# Nanobody variants against an HTH deoR-type domain-containing protein

Target, an HTH deoR-type domain-containing protein: MNRIDRLFGILTFLQSRKYVSAEKIAEKFKISVRTVYRDLKALSESGIPLSFEPNKGYFVVQGYFLPPISLSTEEANALLLTESLVYGFTDKSIQKHYSNALNKIKSILPTQQKEKAEFLTNNIKYQVPERLTQDYEHLSILQQTIAAKTIIAFSYRNNKEEHSRRQAEPIGLIFYAFGWHLIAWCHTRNEYRDFNVSRMSKIEDTHQAFKKTDHIEVGEYMPQIPVNY

Starting nanobody, numbered sequentially: QVQLQESGGGLVQAGGSLRLSCTTSGFTLSELAVSWFRQAPGEEREFVGAIVAILDDTKYADSVKGRFTISRDNAKNTFYLQMNSLKTEDTAVYYCAAGPDPSADTLREDYWGQGTQVTVSS

Here is the predicted structure of the unmutated complex.
């Protein structure tokens, strides 16, 4: 691993945890503590706001600008292509966060790359029939609760237009038949259920940990889903 | 094995100031985390403050915050503890230590000095 790759790896490691010790960095990257210190110095001198907490380790100060990221032309083009898909196939919550993230990434591109990105933005379009748009704001909270492994409460409208209030343990999201579906362990039924996200409302994170301890992976559920359009 | 050397201790009246020094001839202190500790008679060793020179960053215990300042002189391979507005409660043997990570309460393969006495009279 060359030094540039190691510096990015260390930065990523620092950001994946609240605190990281120099000895832990040395172990992970199989380098001496002296080399860790030189690498931390290089990161700090390049503008990364590093600090430390006694007995805990080093951290990146929250709220400061991340260091410049160099993207290849192909990487930038991939992000631009997916921008149209995000607006076509996700909901308002994801569109907002994606737009903010993409604008930050665009702002750090070199001038020539920015000009090419603007040209491609104007010349790559995606169009989805209005009836297939995801006119809700649920995906971000569902992602959060899946990752946090917390129980959610929500109102659900079934295929018969009957309304109910559910509690469930969300394990994953899948996209099929032009819609988002939540796979979750339903406490009312004591079974995994496929909830159409467009039929969900008033989604609340209860902040209570999952009760079931042996959840399947969402990929294990997917073979049961008919892929017939 | 190379050890740290503290100096600059002595007797001072309450409200006075002292500057302690921490140095060594065996390695470059600015390539380590440097911490100051103190120990009053019959007491456990207490964290005073720490500096990570490569980040130009310092941290202090609440009991000394605003009164003590850690600084360095890289040309002399020396770290300083400037102690202002001293109180009788600051009377202790002061130690510097250096190691791979900042330490407040945990002993690791840190280098330690022998200590320097600071006595604050009322």
């Amino acid at each position: 691993m060359n030094r540039i790759d190691r510096l990015f790896g260390i930065l990523t490691f620092l950001q994946s945890r609240k605190y990281v010790s120099a000895e832990k960095i040395a172990e992970k990257f199989k380098i001496s503590v002296r080399t860790v210190y030189r690498d931390l110095k290089a990161l700090s001198e390049s503008g990364i706001p590093l600090s430390f907490e006694p007995n805990k380790g080093y951290f990146v100060v929250q709220g400061y600008f991340l260091p410049p990221i160099s993207l290849s032309t192909e990487e930038a083009n991939a992000l631009l292509l997916t921008e149209s898909l995000v607006y076509g196939f996700t909901d308002k919550s994801i569109q907002k966060h994606y737009s903010n993230a993409l604008n930050k990434i665009k702002s750090i591109l070199p001038t020539q790359q920015k000009e090419k990105a603007e040209f491609l933005t104007n010349n790559i379009k995606y169009q989805v029939p209005e009836r297939l748009t995801q006119d809700y704001e649920h995906l971000s909270i569902l992602q959060q609760t899946i990752a946090a492994k917390t129980i959610i409460a929500f109102s659900y409208r079934n295929n018969k237009e009957e309304h109910s209030r559910r509690q469930a343990e969300p394990i994953g999201l899948i996209f099929y038949a032009f819609g988002w579906h939540l796979i979750a362990w339903c406490h009312t039924r004591n079974e995994y259920r496929d909830f159409n996200v467009s039929r969900m409302s008033k989604i609340e994170d209860t902040h209570q940990a999952f009760k079931k301890t042996d959840h399947i992976e969402v990929g294990e559920y997917m073979p049961q889903i008919p892929v017939n359009y | 094995q190379v050890q740290l050397q503290e100096s600059g201790g002595g007797l001072v009246q309450a409200g006075g100031s002292l500057r302690l020094s921490c140095t060594t001839s065996g390695f470059t202190l600015s390539e380590l985390a440097v911490s100051w500790f103190r120990q009053a008679p019959g007491e456990e060793r207490e964290f005073v403050g720490a500096i990570v020179a490569i980040l130009d960053d310092t941290k202090y215990a609440d009991s000394v915050k605003g009164r003590f300042t850690i600084s360095r002189d890289n040309a002399k391979n020396t770290f300083y503890l400037q102690m202002n507005s001293l109180k009788t409660e600051d009377t202790a043997v002061y130690y510097c230590a250096a190691g791979p990570d900042p330490s407040a309460d945990t002993l690791r393969e840190d280098y330690w000095g022998q200590g320097t006495q600071v006595t604050v009279s009322s």

All structures and outcomes described here were computational predictions, not measurements.

## Step 1: L55K

The starting nanobody served as the reference, the best design so far. The swap L55K replaced a CDR2 leucine that rested against target L50, S51 and Y58.

The variant was predicted to bind far more weakly and was dropped. It could not be placed reliably on the target, possibly because a charged amine is costly to bury against leucine and an aromatic ring.

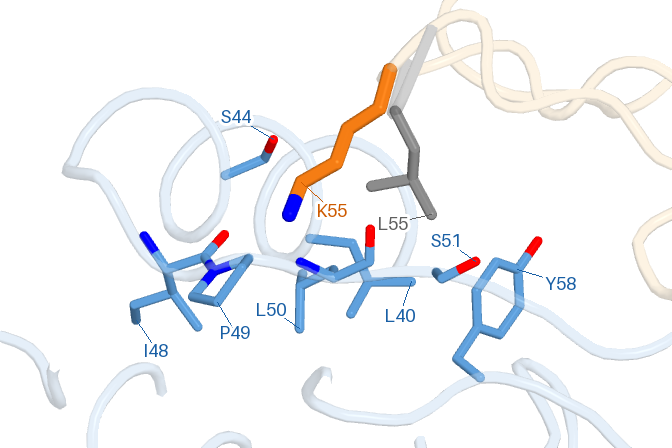
L55K overlaid on the reference pose near target L50, S51 and Y58, with the old side chain gray, the new one orange and target residues blue. These views use one predicted model apiece and draw its polar contacts as dashes; some don't hold up in repeat predictions, and the text doesn't count them.

## Step 2: T58R and D101L

In CDR2, T58 only grazed target F52. In CDR3, D101 lay against target S21 and A22 and hydrogen-bonded to the A22 backbone, although it sat near the like charge of target E23.

Predicted affinity fell with T58R and D101L, and the reference stood. The binding geometry was uncertain. Leucine would remove the charge repulsion but also any side-chain hydrogen bond, perhaps a poor trade, though this step did not separate the swaps.

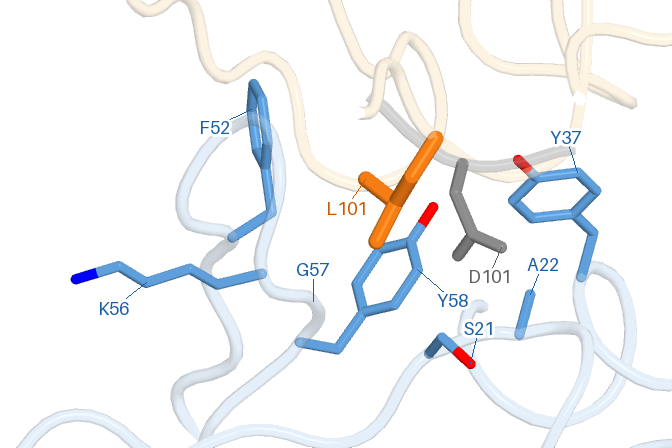
D101L with target S21, A22 and surrounding residues.

## Step 3: E31Y and P100E

E31Y changed a CDR1 residue in light contact with target R34 and Y37. P100E replaced a CDR3 proline that sat against target E23 and V33 and hydrogen-bonded through its backbone to Y37.

The modelled interface deteriorated sharply, leaving no dependable pose, and neither swap was kept. Glutamate at position 100 may have repelled target E23 and loosened the loop, while tyrosine at 31 removed a negative charge near target R34. Either could have been responsible.

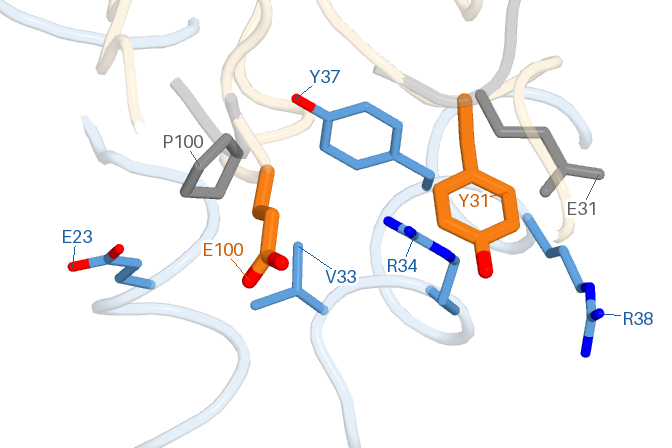
E31Y and P100E overlaid on the reference pose near target E23, V33, R34 and Y37.

## Step 4: L32M and R108K

L32M altered a CDR1 leucine that brushed target Y37, and R108K altered a CDR3 arginine with no consistent target contact.

This variant was predicted to bind more tightly and became the reference. M32 still only brushed target Y37, and K108 made marginal contact with target N55. Binder E31, however, now lay against target R34. A small loop adjustment may therefore have helped, but neither swap could be credited individually.

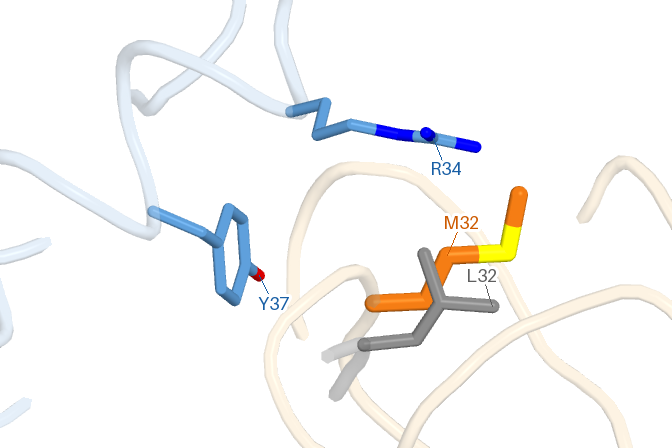
L32M beside target R34 and Y37.

## Step 5: D57W and A104R

D57W replaced a CDR2 aspartate that hydrogen-bonded to target S51 and leaned on F52. A104R replaced a CDR3 alanine whose backbone hydrogen-bonded to target N55.

Predicted affinity fell steeply, and both swaps were discarded. No reliable bound arrangement emerged. Loss of the aspartate's hydrogen bond or crowding by either larger side chain could have contributed.

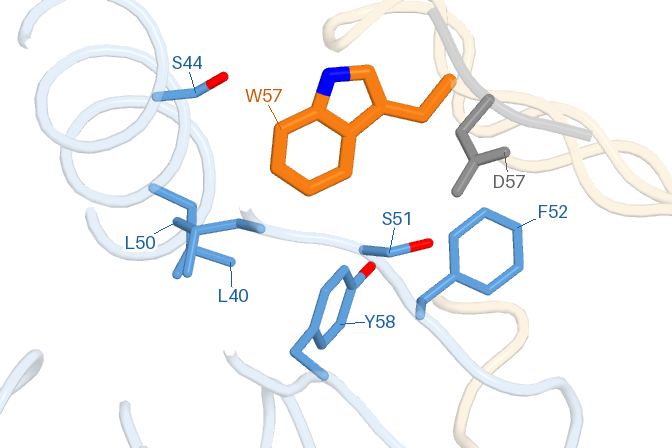
D57W near target L50, S51, F52 and Y58.

## Step 6: K59Y

K59Y was made alone. The original CDR2 lysine hydrogen-bonded to target S51 and the backbone of target F52, while lying along F52 and P54.

Much weaker binding was predicted, so the lysine stayed. The variant's position on the target was unresolved. Tyrosine offers a packing surface, but its rigid ring probably could not reproduce the hydrogen bonds made by lysine's flexible, amine-tipped chain.

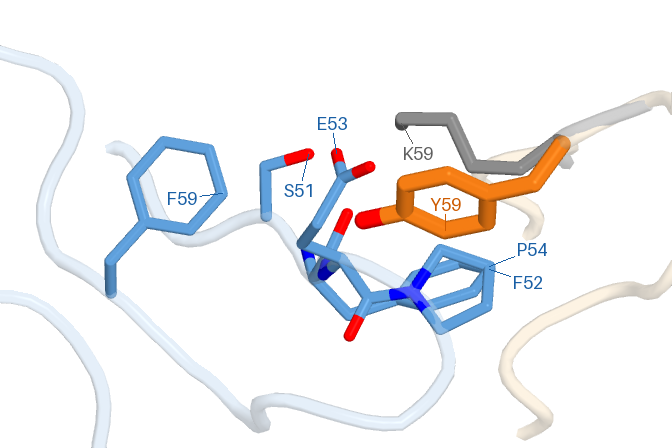
K59Y overlaid on the reference pose near target S51, F52, E53 and P54.

## Step 7: S30D and V34A

S30D and V34A both lay in CDR1. S30 made only glancing contact with target Y37, and V34 had no persistent partner on the target.

Predicted affinity rose, and both swaps joined L32M and R108K in the new reference. D30 formed a salt bridge with K41 on a target helix, whereas A34 remained out of contact. The new charge pair was the likelier explanation, although an indirect effect of V34A could not be excluded.

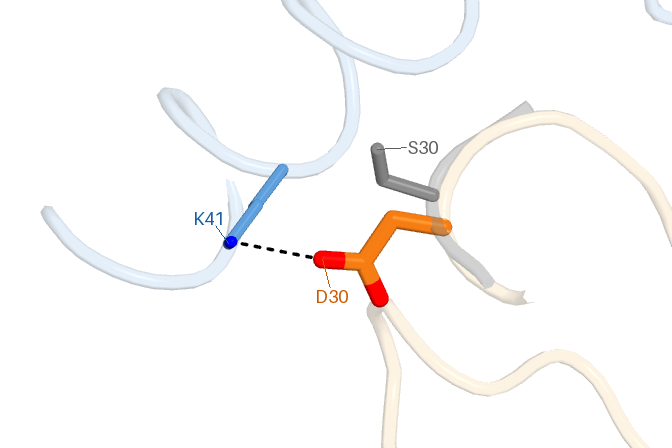
S30D with target K41.

## Step 8: D57L and K59Y

This step paired D57L with K59Y. Both original residues hydrogen-bonded to target S51 and touched target F52, and K59 also bonded to the F52 backbone and contacted target P54.

The modelled interface deteriorated greatly, and the reference was retained. L57 sat against target S51 and F52, and Y59 against F52 and P54, but the hydrogen bonds from both positions were gone. This suggested that packing alone could not replace polar bonding along this target strand. Because K59Y had been damaging alone, the cost of D57L remained unclear.

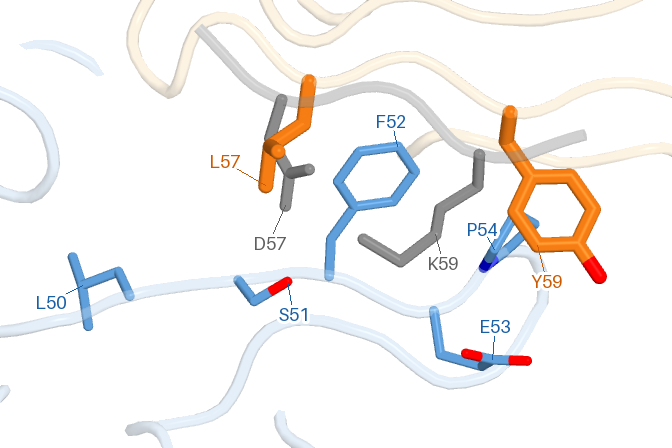
D57L and K59Y along target L50 through P54.

## Step 9: V52Y and A104Q

V52Y enlarged a CDR2 valine nestled against target F52 and Y58. A104Q lengthened a CDR3 alanine that, in this reference, only skimmed target P54 and N55.

The pair was predicted to bind far more weakly and was set aside. Its contacts could not be assigned with confidence. Tyrosine may have been too large for the space beside the target's aromatic rings, though glutamine could also have contributed.

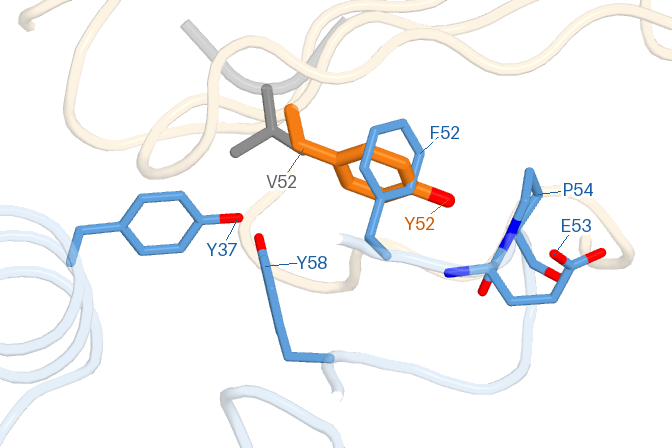
V52Y overlaid on the reference pose near target Y37, F52, P54 and Y58.

## Step 10: T58R

T58R was next tested by itself, again replacing a threonine at the fringe of target F52.

Predicted affinity was essentially unchanged, and the swap was not adopted. R58 touched target F52 just as lightly, consistent with a side chain contributing little to the interface. This pointed to D101L as the likelier cause of the loss in step 2, although the reference had since changed.

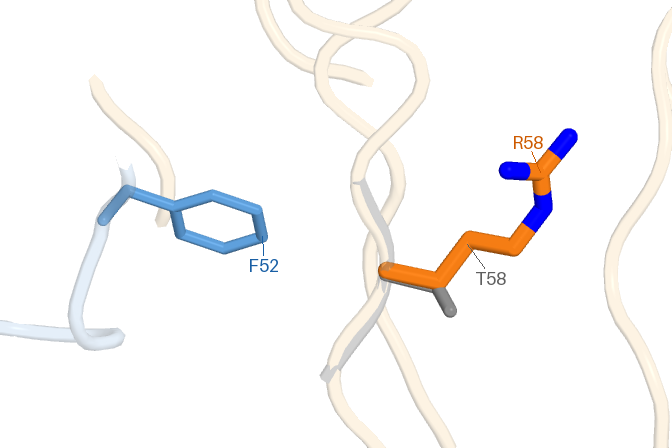
T58R beside target F52.

## Step 11: V52Y

V52Y was also tested alone, changing the valine that contacted target F52 and Y58 while leaving binder A104 in place.

Predicted affinity fell markedly, and valine was kept. Again there was no trustworthy pose. V52Y was thus sufficient for a large loss, probably because the site had room for a compact hydrophobic group but not another ring. The effect of A104Q alone remained unknown.

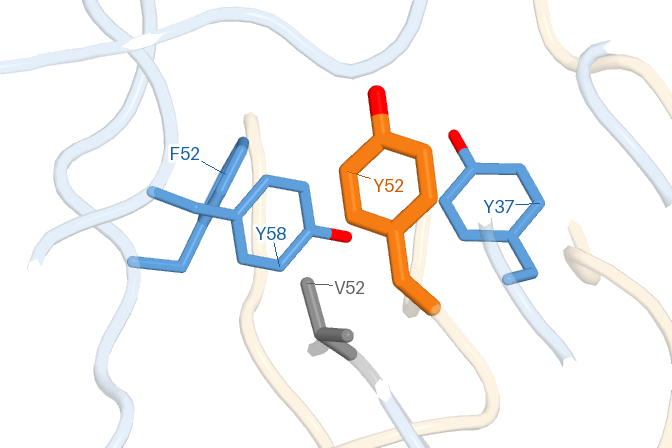
V52Y among target Y37, F52 and Y58.

## Step 12: I54R

I54R replaced a CDR2 isoleucine lying across target helix residues Y37, L40 and K41.

The variant was predicted to bind much more weakly and was not carried forward. It had no well-defined placement on the target. Arginine probably disrupted a snug nonpolar contact while bringing positive charge close to target K41.

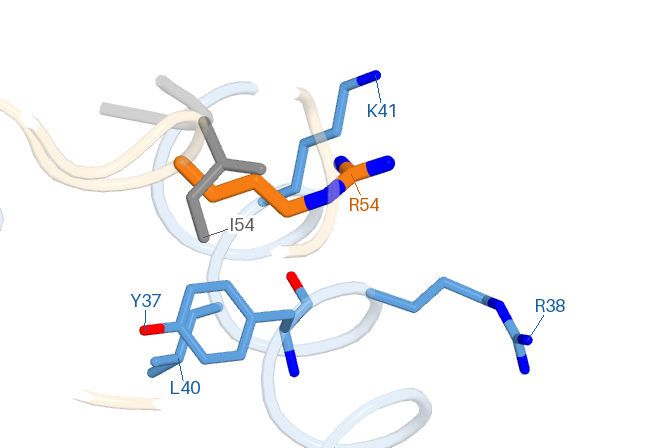
I54R overlaid on the reference pose near target Y37, R38, L40 and K41.

## Step 13: D105S

D105S removed the charge from a CDR3 residue that made only slight contact with target N55 in the reference.

Predicted affinity held about level, and the reference kept its aspartate. S105 hydrogen-bonded through its backbone to target N55, as D105 had in the starting design. Such a bond requires no particular side chain, which may explain the tolerance.

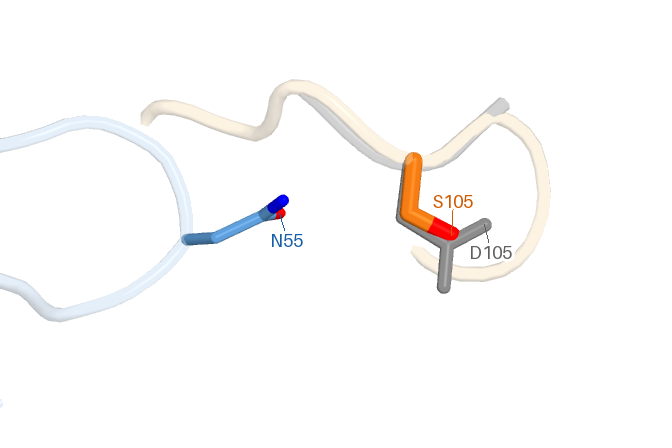
D105S beside target N55.

## Step 14: E109Y

E109Y put an aromatic residue in place of a CDR3 glutamate that had no sustained contact with the target.

The modelled interface improved, and the variant became the reference. Y109 made no sustained contact either, so direct contacts did not explain the gain. An effect on loop conformation or overall charge was possible.

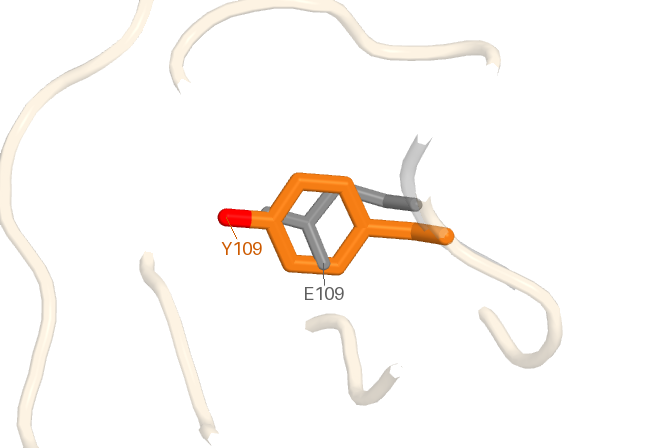
E109Y, with no target residue close enough to be drawn.

## Best design and predicted preferences

The design from step 14 was the best overall. It carried S30D, L32M, V34A, R108K and E109Y and was predicted to bind far more tightly than the starting nanobody, with a confidently modelled interface.

Final sequence: QVQLQESGGGLVQAGGSLRLSCTTSGFTLDEMAASWFRQAPGEEREFVGAIVAILDDTKYADSVKGRFTISRDNAKNTFYLQMNSLKTEDTAVYYCAAGPDPSADTLKYDYWGQGTQVTVSS

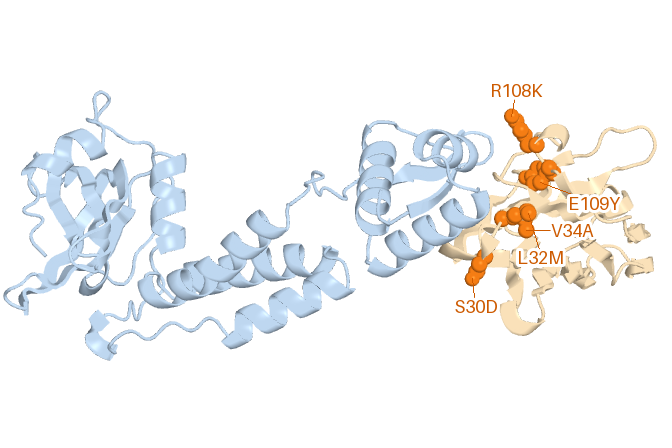
The final complex, with the target pale blue, the binder pale orange and side chains differing from the start as orange spheres.

The predictions favored a binder with an aliphatic CDR2 core: compact V52 against target F52 and Y58, I54 against the helix at Y37, L40 and K41, and L55 against L50, S51 and Y58. Binder F47 and A50 extended this packing to target P54 and F52, respectively. Beside the core, hydrogen-bonding side chains were preferred at binder positions 57 and 59, facing target S51, with the firmer evidence for lysine at 59.

Acidic CDR1 residues suited the basic side chains of the target helix, with D30 and E31 forming salt bridges to K41 and R34 in the final model. The backbones of binder A33 and P100 bonded to target Y37, binder D101 to the backbone of target A22 and E23, and binder P102, S103 and A104 to target N55. Proline at 100 and aspartate at 101 appeared worth preserving, though both were changed only in paired swaps.

The predictions disfavored positive charge at binder positions 54 and 55 and tyrosine at 52 and 59, while positions 58 and 105 tolerated the single swaps tried. Overall, they favored keeping the central packing and hydrogen bonds intact and varying peripheral CDR1 and CDR3 residues, where every gain in predicted affinity arose.